# Fitting an antibody to an acidic face of a DUF7344 domain

Glutamates are costly to bury, while exposed hydrophobic side chains favor being covered. A binder must reconcile the two on this DUF7344 domain-containing protein from Haloarcula sp. K1, where both lie side by side.

Target: MPEFHADEWSQTIIDYLTDADDRTASLDALIEHIIDQETNAVAPDRETVTYEVVHACLPTLAESGVVTFDERTETITYRPPPAR

Starting antibody Fv: VH: EVQLVESGGGLVQPGGSLRLSCAASGFTFDDYFMSWVRQAPGKGLEWVSLILSLGTTVYADSVKGRFIISRDNSKNTLYLQMNSLRAEDTAVYYCARHEVSSATLVWGQGTTVTVSS VL: DIQLTQSPSFLSASVGDRVTITCRASQGISKSLAWYQQKPGKAPKLLIYGASTLQSGVPSRFSGSGSGTEFKLTISSLQPEDFATYYCQQTGGKYPMTFGQGTRLEIK

Structure prediction before any mutation:
Amino acid sequence: MPEFHADEWSQTIIDYLTDADDRTASLDALIEHIIDQETNAVAPDRETVTYEVVHACLPTLAESGVVTFDERTETITYRPPPAR
Amino acid sequence: EVQLVESGGGLVQPGGSLRLSCAASGFTFDDYFMSWVRQAPGKGLEWVSLILSLGTTVYADSVKGRFIISRDNSKNTLYLQMNSLRAEDTAVYYCARHEVSSATLVWGQGTTVTVSS
Amino acid sequence: DIQLTQSPSFLSASVGDRVTITCRASQGISKSLAWYQQKPGKAPKLLIYGASTLQSGVPSRFSGSGSGTEFKLTISSLQPEDFATYYCQQTGGKYPMTFGQGTRLEIK
């Protein structure tokens, strides 16, 4: 069964943001980073990455409070969960 | 109240072109990603294209290279330029606003495109 | 592409009946599924998202369940205004966005 890329790319997004200035990046930069980080295969189609980041990765990360996503500016900011 | 009103549908011959418009009101248009979804007569729903707030576009394979989605945020309007039309493009075309948090759509009323000799 | 197959494609029922419509995905989609109602000549209207979360303003007789590959929409006591076509949608978690073929619910 083919698996969703959402879990893999969600971790890639978190890793990228934690290294970024102010823990913030544009959606375009995140998508380019995912495309550049080839693992085991031909680089993913940009349209597939764009669609799945927007519809799977970001909604999941935002619902859990790990990121905030500003749709108007297409900017994503890492918000680590509060300590337990 | 959210409103999405499509226009520009009509009868066109195969190989022709048509431009659809969608006028949006009742929300801050700039804040939302937008799509076109179509429904052929007696058929199910098929997603056509997505445009992000800053203008990045995504297309279904069936329309790639023929259709161009665009938006004018100053006019609160979404567009679909349809070129090289084929009989299988005959459908009701819906403008749709994305609800990113739920990954769902808010739909307009649709405009009918008929591609026929 | 993730194929969504609805069953039944057509259902005849009476006011007051309990109705269940099934949507089966060709691969696992967790809870990323929505249900829409479409009346003739009208746009689809969202009923349920996240497999089981009722959209604001939708009557409580509608409910959704399921995860992975099998999902159900249930109408607990059918009303005259519920005669429509129902579509499931995988909610964009896998490119491209896809919909079920629809279930037409008609009065008996």

Numbering runs sequentially along each chain. Binder residues are marked heavy or light, and each mutant is compared with the reference, the best design so far. All structures and outcomes are computed predictions, with no binding measured.

## Heavy F to W at position 33 and A to F at position 103

The model predicts greatly impaired binding for this pair. Heavy F33, in CDR-H1, rests against target V54, F69 and E71, while heavy A103, in CDR-H3, has no steady partner. The mutant cannot be placed reliably, so crowding by either new ring is only a possibility.

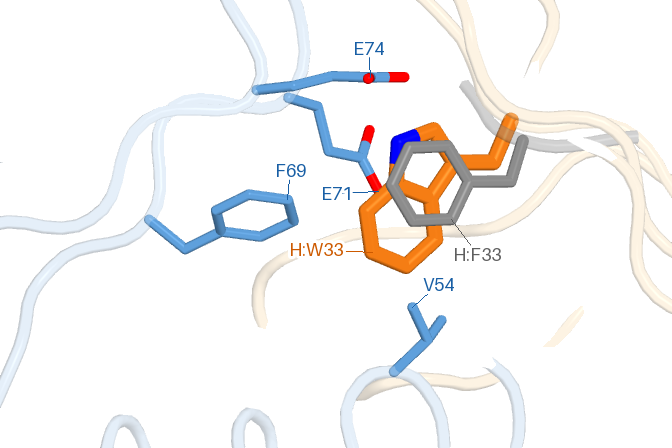
Heavy F to W at position 33 near target V54, F69 and E71, with the old side chain gray, the new orange and target residues blue. In every panel, a dashed line is a polar contact in that particular model; the text counts only contacts that most of the models share.

## Heavy L to H at position 52 and light G to E at position 93

With these swaps, the mutant is a far weaker predicted binder than the reference. Heavy L52, in CDR-H2, touches target V54 and E74, and light G93, in CDR-L3, skims target E52 and its neighbors. No dependable pose emerges, though an added carboxylate near target E52 could be repelled.

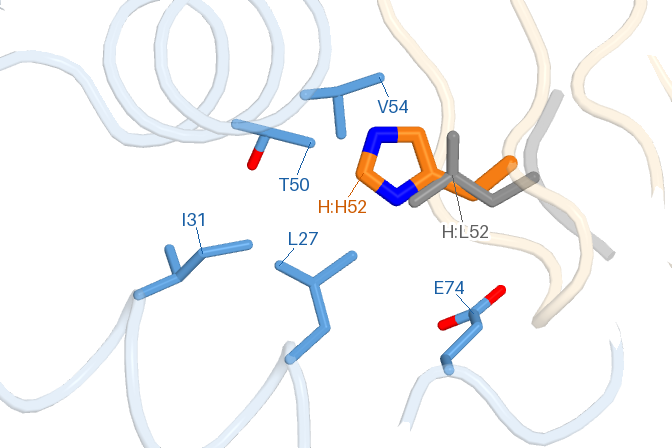
Heavy L to H at position 52, overlaid on the reference pose, near target T50, V54 and E74.

## Heavy D to T at position 31 and L to F at position 54

Against the target, this pair makes for a worse predicted binder. Heavy T31 meets target R72 more closely than the aspartate does. Heavy F54 still touches target E74, but loses leucine's backbone hydrogen bond to it and the contact with target T73. The ring may fit this edge poorly.

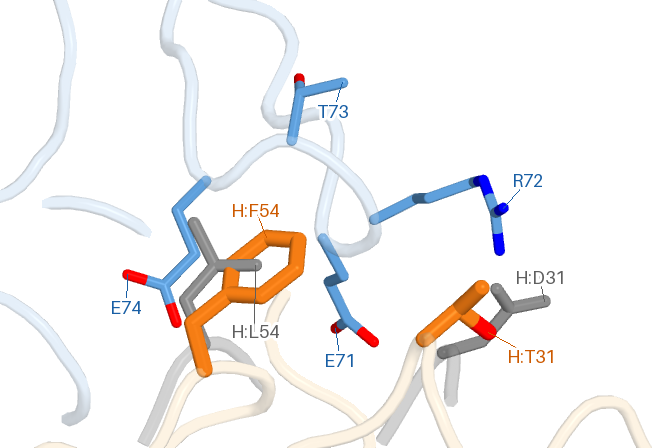
Heavy L to F at position 54 and D to T at position 31, beside target E71, R72, T73 and E74.

## Heavy V to R at position 100 and light P to F at position 96

These swaps are likely very detrimental to binding. Heavy V100 lies against target E71, and light P96 grazes target Y51. Arginine might seem a natural partner for the glutamate, but the model finds no trustworthy arrangement, leaving the cause unresolved.

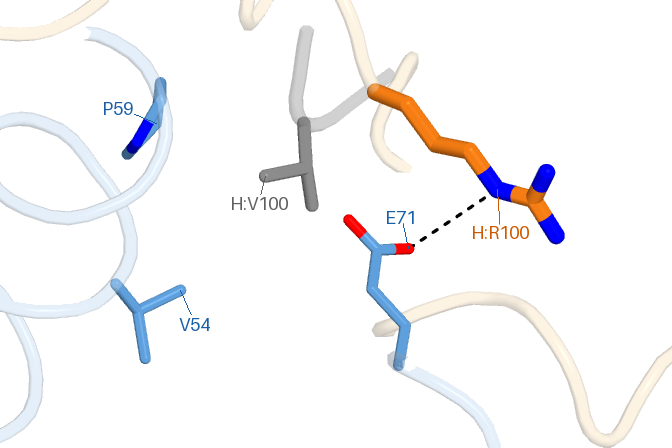
Heavy V to R at position 100, near target V54, P59 and E71.

## Heavy T to H at position 57 and light G to L at position 93

Carrying these swaps, the mutant is probably a weaker binder than the reference. Heavy H57 only brushes target E47, as threonine does. Light L93 turns glycine's faint contacts into packing against target F4. The contacts do not explain the loss.

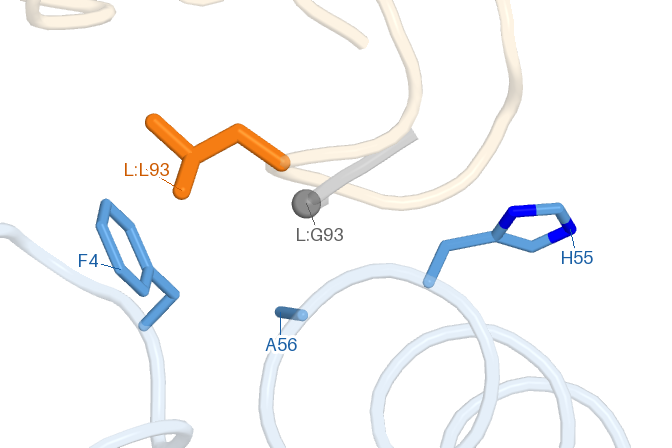
Light G to L at position 93, near target F4, H55 and A56.

## Heavy L to K at position 52 and S to R at position 53, with light S to F at position 30

The model predicts severely impaired binding for this trio, with no reliable pose. Heavy S53 normally hydrogen-bonds to the backbone of target E71 and, through its own backbone, to target E74. Long cations here and in place of heavy L52 may disrupt that close fit. Light S30 has no steady contact to lose.

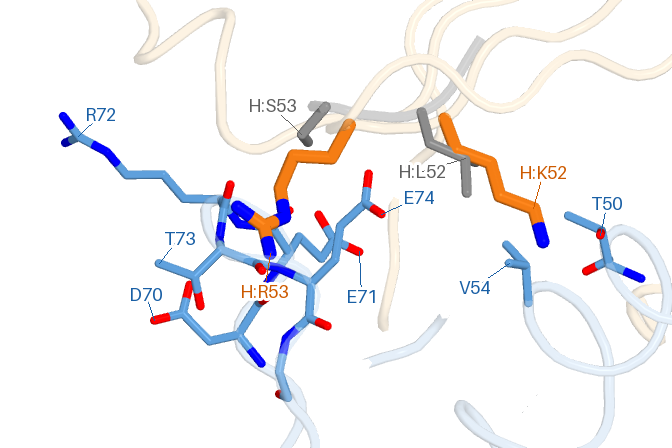
Heavy S to R at position 53 and L to K at position 52, overlaid on the reference pose, near target V54, E71 and E74.

## Heavy L to M at position 54 and Y to I at position 59

This variant of the reference is a weaker predicted binder. Heavy M54 keeps the hydrogen bond to target E74 but leaves target T73. Heavy I59 loses tyrosine's backbone hydrogen bond to target E47, and light Y95 loses its bond to target E52. Contacts gained elsewhere apparently do not compensate.

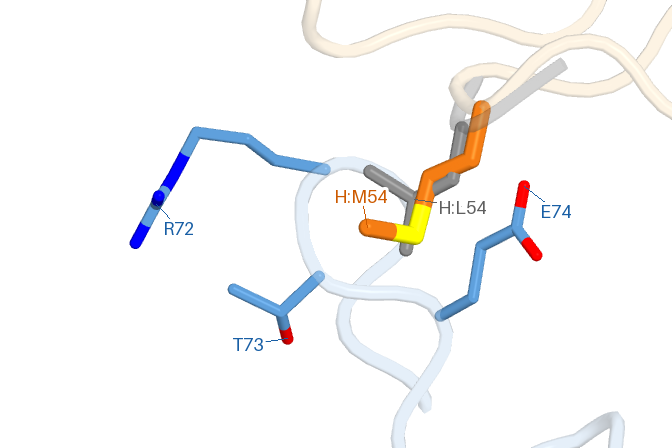
Heavy L to M at position 54, beside target R72, T73 and E74.

## Heavy D to S at positions 30 and 31 and V to L at position 58

Against the target, these swaps make for a better predicted binder, which becomes the reference. Both serines, like the aspartates, stay at the fringe near target R72. Heavy L58 retains valine's contacts with target E47 and Y51 but not T50. The contacts reveal no clear gain; shedding two negative charges near an acidic surface may help.

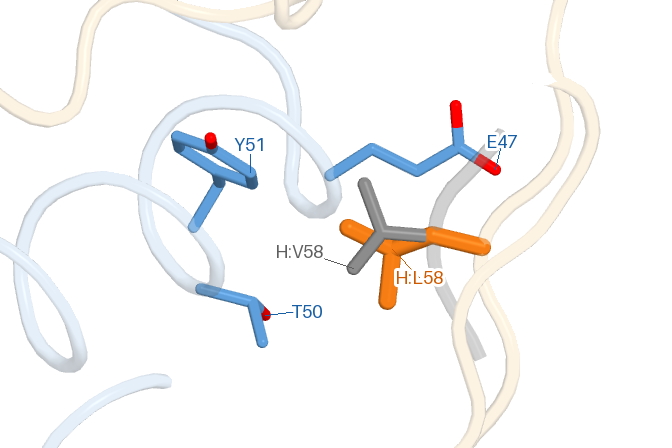
Heavy V to L at position 58, near target E47, T50 and Y51.

## Heavy L to P at position 58 and light Y to N at position 95

This pair is likely highly detrimental to binding. Heavy L58 and light Y95 both cover target E47 and Y51, and the tyrosine also hydrogen-bonds to target E47 and E52. The mutant's position is uncertain, plausibly because both swaps strip packing from the same helix.

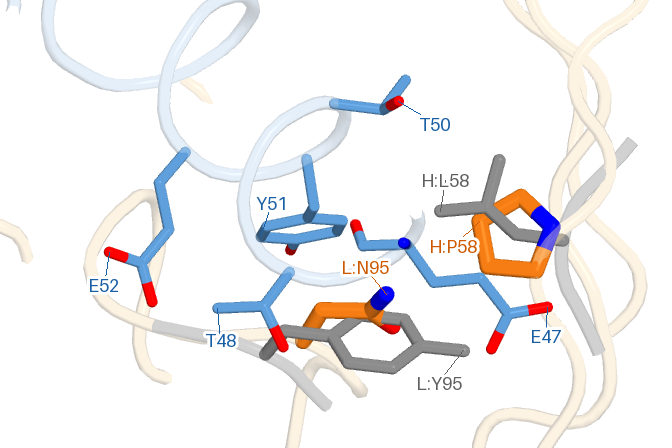
Light Y to N at position 95 and heavy L to P at position 58, overlaid on the reference pose, near target E47, Y51 and E52.

## Heavy A to S at position 103 and light Y to F at position 95

Carrying these swaps, the mutant is probably a stronger binder, and it takes over as the reference. Heavy S103 hydrogen-bonds to the backbone of target H55, a residue alanine only grazes. Light F95 gives up the hydrogen bond to target E47 but keeps the ring's packing and the backbone bond to target E52. The hydroxyl appears dispensable, although neither swap is tested alone.

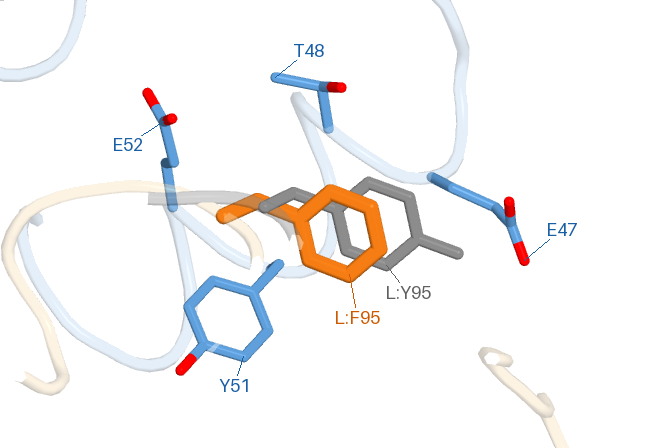
Light Y to F at position 95, among target E47, T48, Y51 and E52.

## Heavy S to K at position 53 and light G to W at position 92

The model predicts sharply impaired binding for this pair and cannot settle on a pose. Heavy S53 sits against target E71, R72 and E74, while light G92 skims target H55 and A56. Either small residue may occupy a space too tight for its replacement.

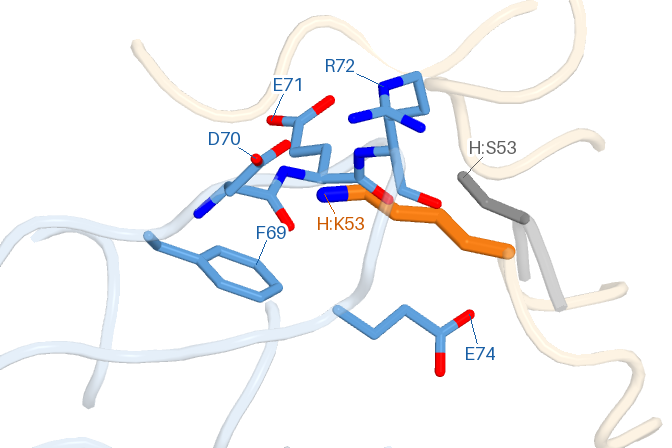
Heavy S to K at position 53, overlaid on the reference pose, near target E71, R72 and E74.

## Heavy L to Y at position 52 and S to R at position 103

With these swaps, the mutant is a stronger predicted binder and becomes the reference. Heavy Y52 trades leucine's contact with target E74 for packing along target T50, V54 and H55, plus a hydrogen bond to that histidine. Heavy R103 keeps the bond to the backbone of target H55 and adds bonds to the target's A56 backbone and T60. Together they seem to grip the helix more fully, despite losing the bond from heavy Y59 to target E47.

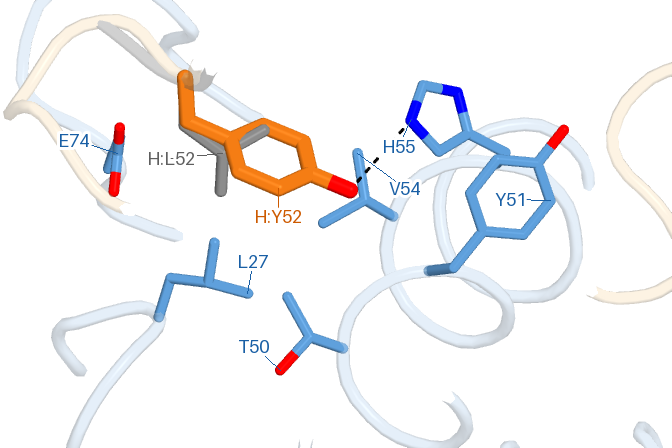
Heavy L to Y at position 52, near target T50, V54, H55 and E74.

## Heavy Y to W at position 52 and S to N at position 53

Against the target, this pair makes for a far worse predicted binder, with no credible pose. Tryptophan is bulkier than heavy Y52 and lacks its hydroxyl, while asparagine may upset the hydrogen bonds of heavy S53. Either could be responsible.

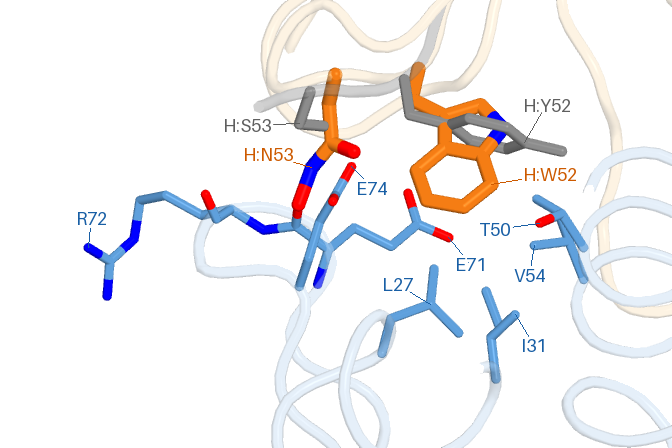
Heavy Y to W at position 52 and S to N at position 53, near target T50, V54, E71 and E74.

## Heavy S to H at position 31 and light F to T at position 95

These swaps are likely strongly detrimental to binding. Heavy H31 gains packing against target R72. Light T95, however, keeps only a faint touch on target Y51, losing the ring's contacts with target E47 and T48 and the backbone bond to target E52. The missing ring is the more plausible cause.

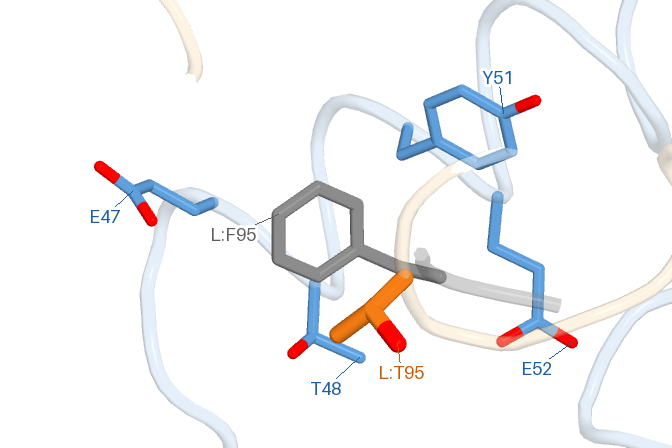
Light F to T at position 95, near target E47, T48, Y51 and E52.

## Heavy F to Y at position 33 and L to G at position 54

Carrying these swaps, the mutant is probably a weaker binder than the reference. Heavy Y33 exchanges target F69 for H55. Heavy G54 keeps its backbone bond to target E74 but loses leucine's packing, and heavy R103 releases target A56 and T60. New backbone bonds from light G28 to target P2 and F4 apparently fall short of compensating.

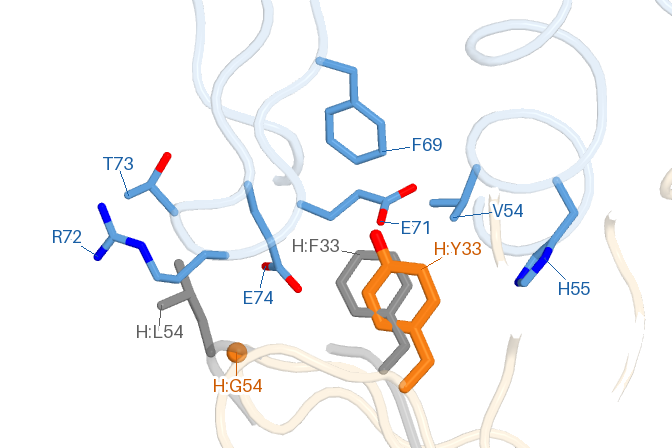
Heavy F to Y at position 33 and L to G at position 54, near target V54, H55, F69, T73 and E74.

## What this target wants from a binder

The best design carries heavy S30, S31, Y52, L58 and R103 with light F95. It is predicted to bind far better than the start, with a confidently modelled interface.

Final design: VH: EVQLVESGGGLVQPGGSLRLSCAASGFTFSSYFMSWVRQAPGKGLEWVSLIYSLGTTLYADSVKGRFIISRDNSKNTLYLQMNSLRAEDTAVYYCARHEVSSRTLVWGQGTTVTVSS VL: DIQLTQSPSFLSASVGDRVTITCRASQGISKSLAWYQQKPGKAPKLLIYGASTLQSGVPSRFSGSGSGTEFKLTISSLQPEDFATYYCQQTGGKFPMTFGQGTRLEIK

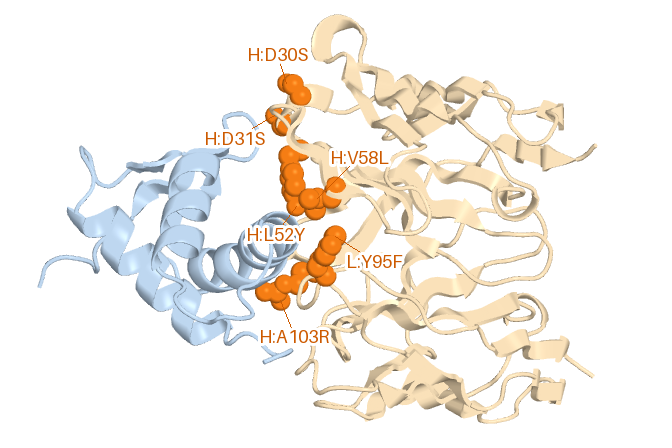
The final complex, with the target pale blue, the binder pale orange and side chains that differ from the start as orange spheres.

Along the target's helical face, the predictions favor an aromatic ring at light 95 and leucine at heavy 58 over target E47 and Y51, with heavy K64 forming a salt bridge to target E47. Around target H55, they favor heavy Y52 for packing and hydrogen bonding, and a long donor, heavy R103, that reaches the backbone and target T60.

Toward target F69 through E74, they favor keeping heavy F33 and V100 for packing, a small serine at heavy 53 and leucine at heavy 54, with neutral serines nearby at heavy 30 and 31.

The predictions discourage removing the ring at light 95, enlarging heavy S53 or light G92 and G93, and adding positive charge merely because a glutamate is close. Because every mutant combines swaps, these preferences for individual positions remain inferences.